User: The target is a PBECR2 nuclease fold domain-containing protein from Helicobacter pylori, and the binder is a nanobody.

Target sequence: GAENKENFIKHLQSKPDGKHRLAYLHLVEPTLKEPDITLIFKDKGKEVKKEHIKAFQGDPKTIYYFLVTQDNNSKLITGLRISENYLKAEIDKADIIHSFIPQARTLKE

Starting nanobody: QVQLQESGGGLVQPGGSLRLSCAASGTSIRYHYLGWYRQAPGKERELVASILSEELTEYAESVEGRFTISRDNVKNTLYLQMNSLKPEDTAMYYCRDYNSESWGQGTQVTVSS

This is the structural model for those sequences.
Amino acid sequence: GAENKENFIKHLQSKPDGKHRLAYLHLVEPTLKEPDITLIFKDKGKEVKKEHIKAFQGDPKTIYYFLVTQDNNSKLITGLRISENYLKAEIDKADIIHSFIPQARTLKE
Amino acid sequence: QVQLQESGGGLVQPGGSLRLSCAASGTSIRYHYLGWYRQAPGKERELVASILSEELTEYAESVEGRFTISRDNVKNTLYLQMNSLKPEDTAMYYCRDYNSESWGQGTQVTVSS
């Protein structure tokens, strides 16, 4: 809830790269609501976490924002930029992979 | 309920090594976001190391290259291997499970000659 959002921000501020992470806070909501990929991790048949990833066009590079949640997205655990290599590794580990196609009007076909 | 219990602290000479353990009960830590914090007298608790996966670990600048965070999912235990210890590493060390919002009670590390 609202308390978790405040705790999440405090958590990000506490990281060694806290200023950098806070600079990308505006990417949290789009990544939560309209991820490009959602990975679900289960332990003994029970969901432990979800990882949501969304690609954003950056200058000069694409940014992959990575958001970890728990309790059906009601609890934000952490958020940061990741590399493509890290994303590939997480996909290989996930129990369930949801891939979403953005409503992109720039792609013909 | 989730409980975290640290062990492995103690008195060690400069240059020595210790391995801290944090045994978790009441939950599996397999996919959890976990960390080690420390607090010296008169100072704020500070992040030492954190782990989300084997490929995503973070370290405070002061310990990078000397400390290694890891976990053993079979033993349900988080570790901190501390090498090349310095007097400024003296502190109470706490483990943190971000998913359960749990803290351990701490284990004292004292580095002195």

Where does the nanobody sit?

Expert: It covers target strands carrying F41, V48, F66 and K75, a loop carrying K15, and helical residues including H11, R21 and Y86. Numbering is sequential along each chain, without an antibody scheme. Every structure and change in binding described here is predicted rather than measured.

User: What does E58D+E101G do?

Expert: Predicted affinity decreases sharply. In the starting nanobody, E58 in CDR2 forms salt bridges with target K15 and R21, and E101 in CDR3 forms one with target K75. Aspartate shortens the first side chain and glycine removes the second. The mutant cannot be placed reliably, and neither change can be blamed alone.

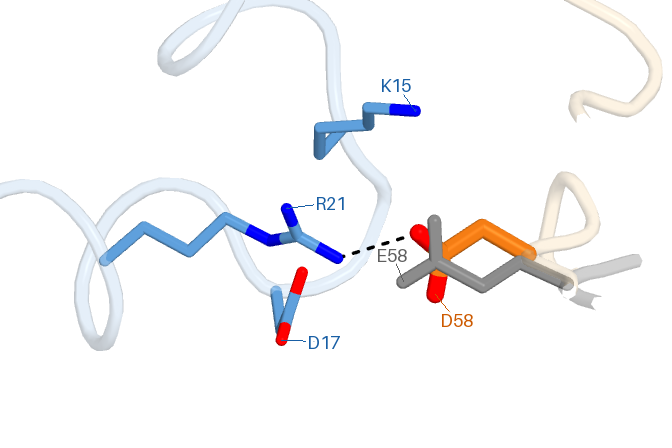
E58D, with the old side chain gray, the new one orange, and target K15, D17 and R21 blue. Here and below, any dashes link polar atoms that lie close in one sampled model; the text goes by what most predictions agree on, which may be fewer bonds.

User: And N99Q, in CDR3?

Expert: It is predicted to improve binding. N99 hydrogen-bonds to target Q70 and has a backbone bond with K75. Glutamine makes backbone bonds with both, rests against Q70 and reaches the backbone of target V48, plausibly through its extra length. This mutant becomes the parent sequence, on which further changes are made.

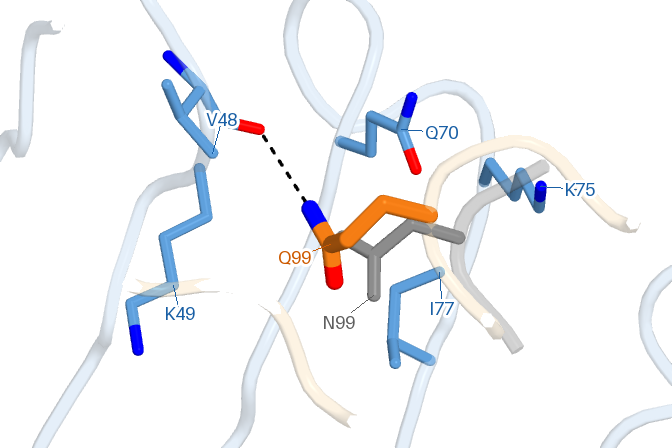
N99Q beside target V48, Q70 and K75.

User: How about Y33L+L56G?

Expert: This is a much poorer predicted binder. Y33 in CDR1 lies against target H11, I77 and T78 and hydrogen-bonds to K15, while L56 in CDR2 touches target Y86. Leucine cannot make that hydrogen bond and glycine has no side chain to pack, but without a dependable model of the complex the cause is uncertain.

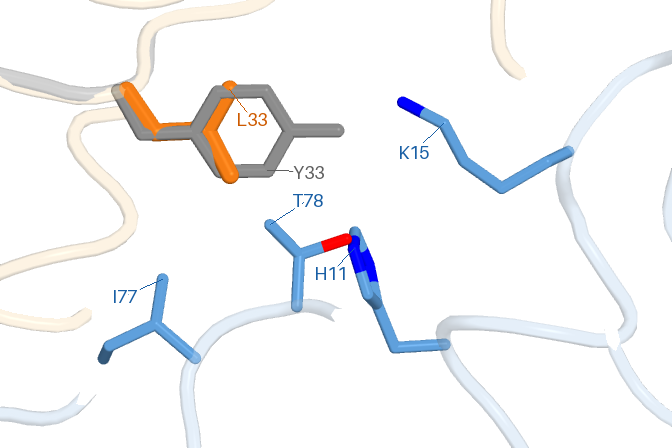
Y33L laid onto the parent sequence's pose, with target H11, K15, I77 and T78.

User: What happens with Y31L+E58K?

Expert: It scores far below the parent sequence. Y31 in CDR1 rests on target F41, and leucine removes its ring. Lysine at 58 puts a positive charge where glutamate pairs with target K15 and R21. Repulsion is plausible, though the changes come together and the mutant's placement is unclear.

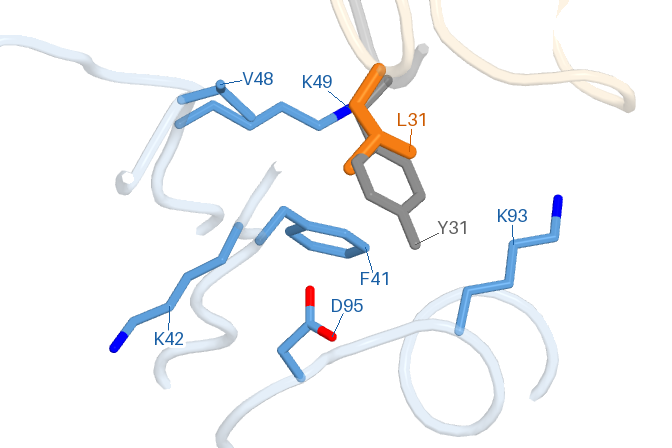
Y31L near target F41, V48 and K49.

User: And Y31W+Y59F?

Expert: Predicted affinity increases, and both changes enter the parent sequence. W31 keeps tyrosine's contact with target F41 and its backbone bond with K49. Its larger ring also meets V48 and K93 and hydrogen-bonds to the K42 backbone. Binder position 59 in CDR2 only grazes target P16 either way, so tryptophan is the likelier contributor, although it is not tested alone.

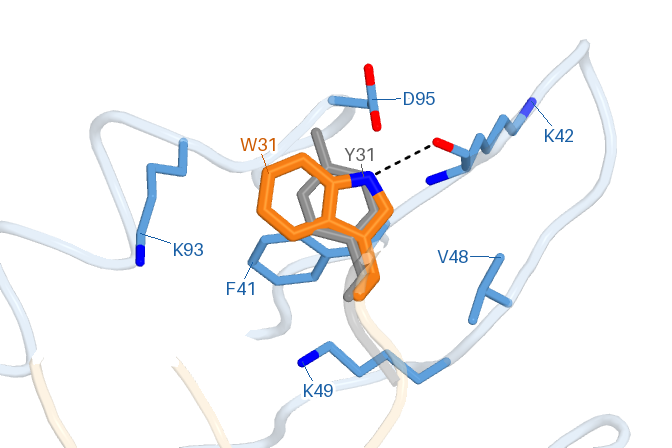
Y31W among target F41, K42, V48, K49 and K93.

User: What about Y98N, in CDR3?

Expert: The predicted effect is negative. Y98 leans on target H11 and has a backbone bond with K75. Asparagine loses that bond and only brushes H11 and I77, probably because it is too small to cover the same surface.

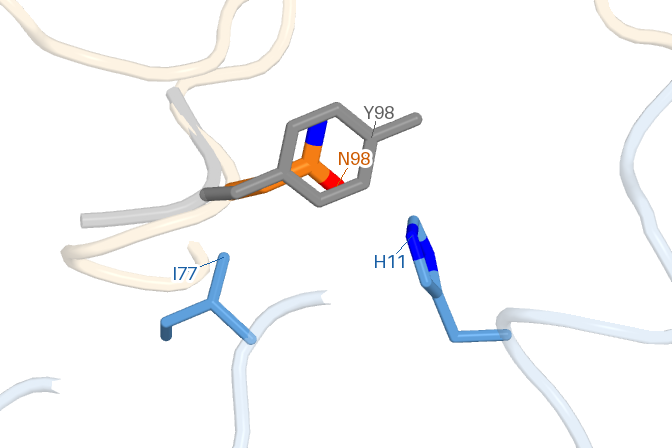
Y98N with target H11 and I77.

User: How does Y33E fare?

Expert: It is a better predicted binder and becomes the parent sequence. Glutamate turns tyrosine's hydrogen bond to target K15 into a salt bridge, hydrogen-bonds to H11 and still touches T78. It gives up I77, which binder Q99 picks up, while binder W31 and E58 gain packing with target K49 and P16 respectively. An acid appears to suit this basic patch.

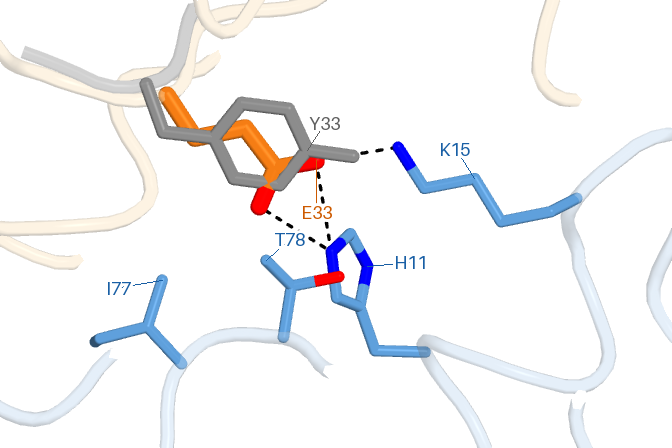
Y33E beside target H11, K15, I77 and T78.

User: What does E55G+Q99M do?

Expert: Predicted affinity is about the same, so the parent sequence stays. Glycine in CDR2 loses E55's salt bridge with target K93 and most contact with Y86, but also removes a like charge near E90. Methionine trades glutamine's bonds to target V48 and Q70 for added packing on K49. Gains and losses may cancel.

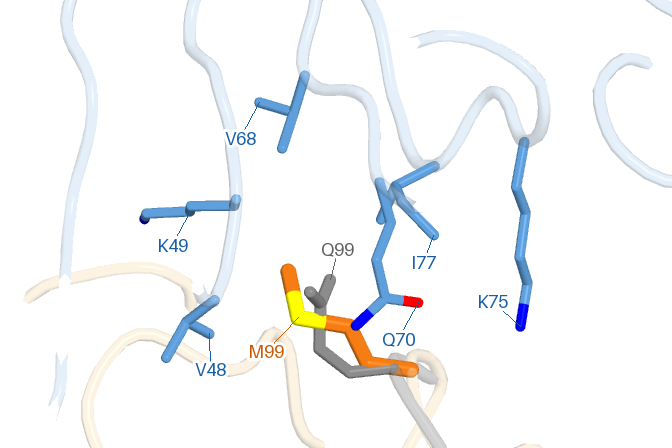
Q99M among target V48, K49, Q70 and I77.

User: And H32A, in CDR1?

Expert: It is predicted to impair binding. H32 only skims target V48, and alanine makes no lasting contact. Binder Q99 also loses its bonds to target V48 and Q70. Histidine may support the shape of the binding loops, since its direct contact does not explain the result.

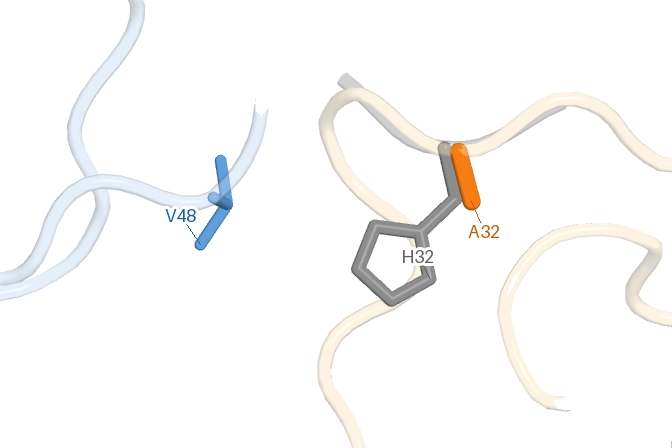
H32A near target V48.

User: What about S53K, in CDR2?

Expert: Predicted affinity decreases greatly. Serine hydrogen-bonds to target Y86. Lysine instead lies against Y86 and E90 and forms a salt bridge with E90, but sits close to target K93. The lost bond, added bulk and nearby positive charge probably outweigh the new pairing.

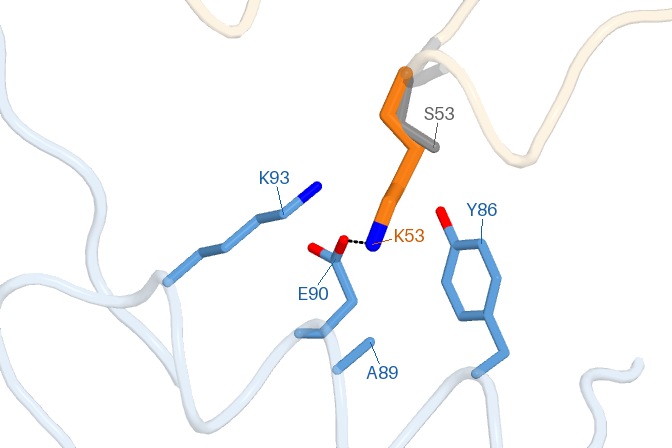
S53K with target Y86, E90 and K93.

User: How does L52F compare?

Expert: It scores below the parent sequence. L52 in CDR2 rests on target F66, and phenylalanine additionally reaches E51, V68 and T78, while binder Q99 loses its bonds to target Q70. Broader contact need not mean a better fit: the ring may crowd the interface.

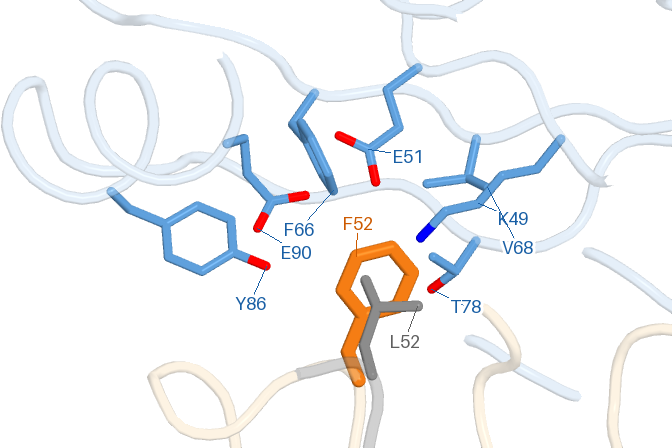
L52F among target E51, F66, V68 and T78.

User: And L52I?

Expert: The predicted effect is neutral, and leucine stays. Isoleucine replaces the packing on target F66 with glancing contacts around it, and binder S53 settles against target Y86. A hydrophobic side chain of leucine's size seems acceptable here.

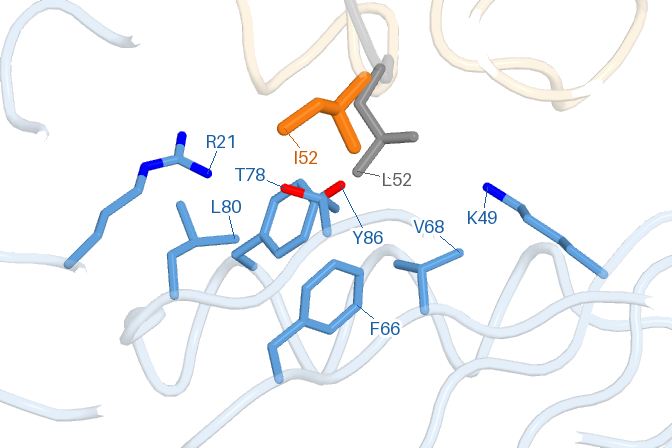
L52I near target F66, T78, L80 and Y86.

User: What happens with E58R?

Expert: The mutant is a far poorer predicted binder. Arginine gains a salt bridge with target D17, but forfeits glutamate's bridges with K15 and R21 and brings its positive charge near R21. Binder S50 also loses its bond to K15. This single change suggests that the target's two basic residues matter more here than D17.

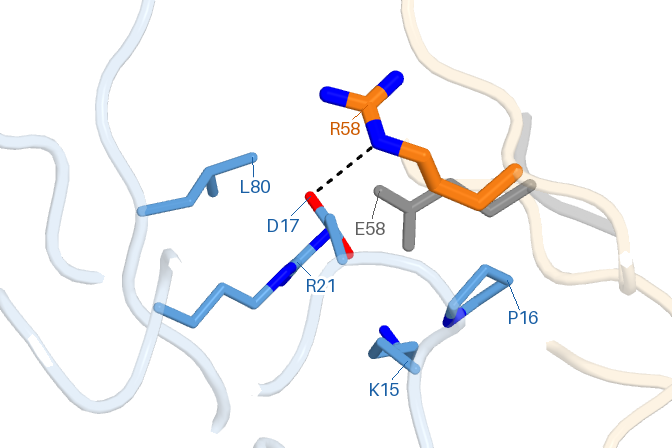
E58R beside target K15, P16, D17 and R21.

User: How about L56K+Q99S?

Expert: It scores about level with the parent sequence and is not kept. Lysine touches target L80 and Y86 as leucine does, presumably through its hydrocarbon stem. Serine retains only the backbone bond with target K75, so glutamine's other contacts seem dispensable in this combination.

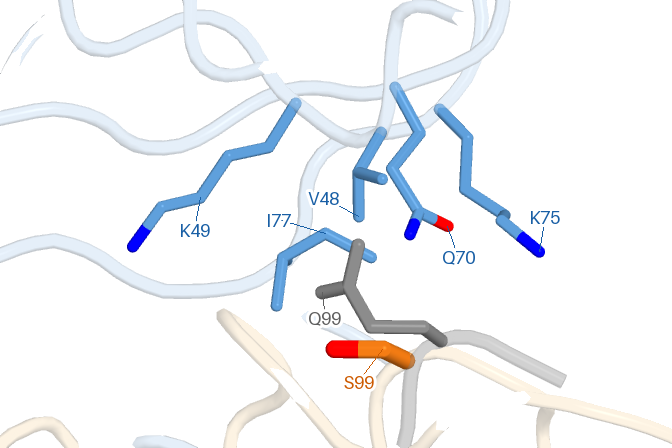
Q99S with target V48, Q70 and K75.

User: And Q99R?

Expert: Predicted affinity decreases. Arginine keeps backbone bonds with target V48 and Q70 and adds a salt bridge with D71, but loses the other Q70 bond, the I77 contact and the K75 backbone bond. Asparagine, glutamine, methionine and serine all retain that K75 bond, so its loss may matter.

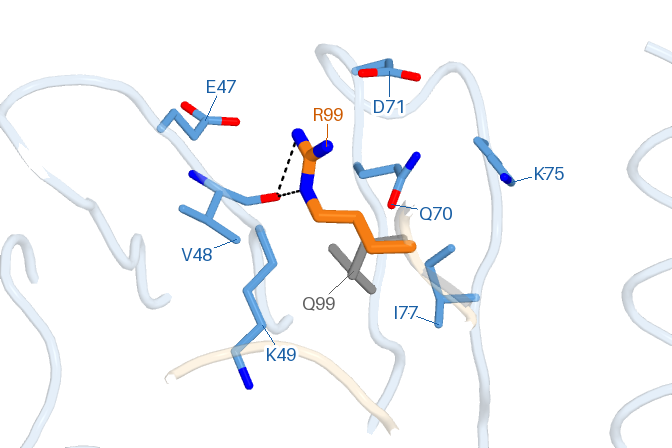
Q99R among target V48, Q70, D71 and K75.

User: What does R30N+E101D do?

Expert: Predicted binding is essentially unchanged, and neither change is carried forward. R30 in CDR1 by now makes only faint contact with target D43 and V48, whereas asparagine hydrogen-bonds to D43. Aspartate at 101 loses packing against target K75 but preserves the salt bridge, which may be enough.

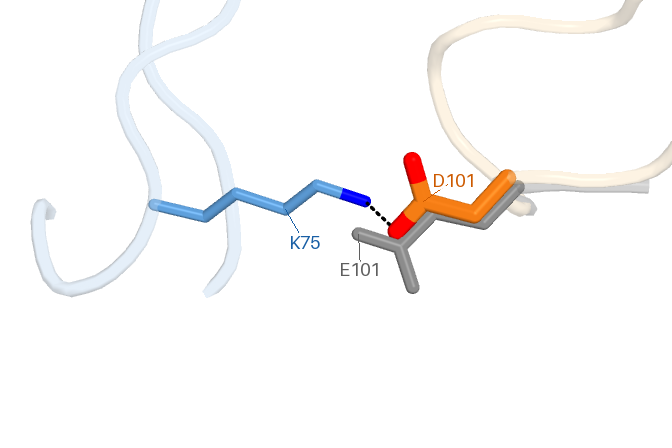
E101D beside target K75.

User: What about W31I?

Expert: This change is predicted to impair binding. Isoleucine still touches target F41 and V48 and keeps the K49 backbone bond, but loses packing with K49 and K93 and the bond to K42. Hydrophobicity alone apparently cannot replace tryptophan's broad ring and its hydrogen-bond donor.

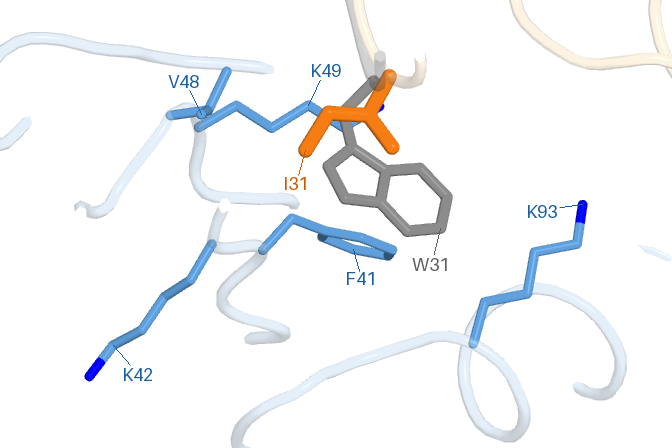
W31I with target F41, K42, V48, K49 and K93.

User: And F59L?

Expert: It is a comparable predicted binder, so F59 remains. Both side chains scarcely reach target P16, as expected at the rim of an interface. Binder S28 loses its hydrogen bond to target D43 without evident cost.

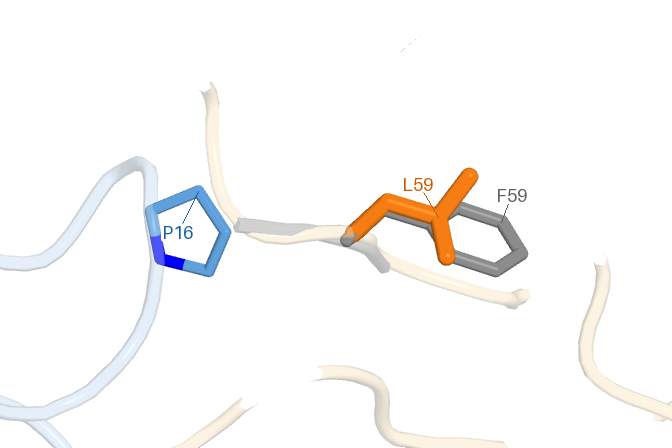
F59L near target P16.

User: How does L52P+E101Y fare?

Expert: The predicted effect is strongly negative. Proline loses leucine's contact with target F66, and tyrosine still lies against target K75 but cannot form the salt bridge. Binder E33, E55 and L56 also lose packing with target T78, Y86 and L80 respectively. Proline may distort CDR2, but its effect cannot be separated from the lost charge.

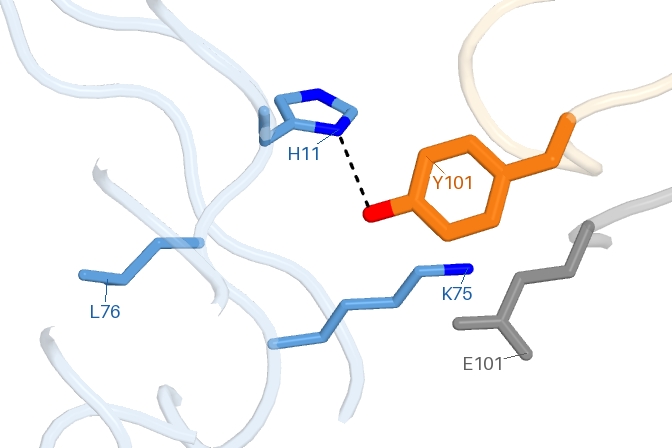
E101Y with target H11, K75 and L76.

User: Which design is best overall?

Expert: Y31W+Y33E+Y59F+N99Q is a far better predicted binder than the starting nanobody, and its interface is modelled with confidence.

Final sequence: QVQLQESGGGLVQPGGSLRLSCAASGTSIRWHELGWYRQAPGKERELVASILSEELTEFAESVEGRFTISRDNVKNTLYLQMNSLKPEDTAMYYCRDYQSESWGQGTQVTVSS

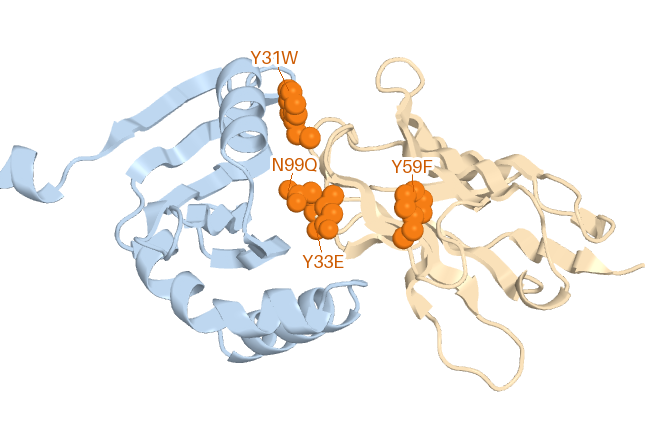
The whole final complex, with the target pale blue, the binder pale orange and the side chains that differ from the start as orange spheres.

User: What does this target want from a binder?

Expert: The predictions favor acids facing the target's basic residues: glutamate at binder 33 for K15, glutamate at 58 for K15 and R21, and probably either acid at 101 for K75. They also favor tryptophan at 31 against target F41 and V48, tyrosine at 98 against H11, leucine or isoleucine at 52 near F66, and serine at 53 for Y86. Histidine at 32 is worth keeping despite its slight contact. Glutamine is preferred to asparagine at 99, although methionine and serine are tolerated in paired changes, and position 59 appears permissive.

The predictions argue against positive charges at binder 53, 58 and 99, smaller side chains at 31, 32 and 98, and a bulky ring or possibly proline at 52. A new salt bridge is not enough when it displaces contacts that already suit the target.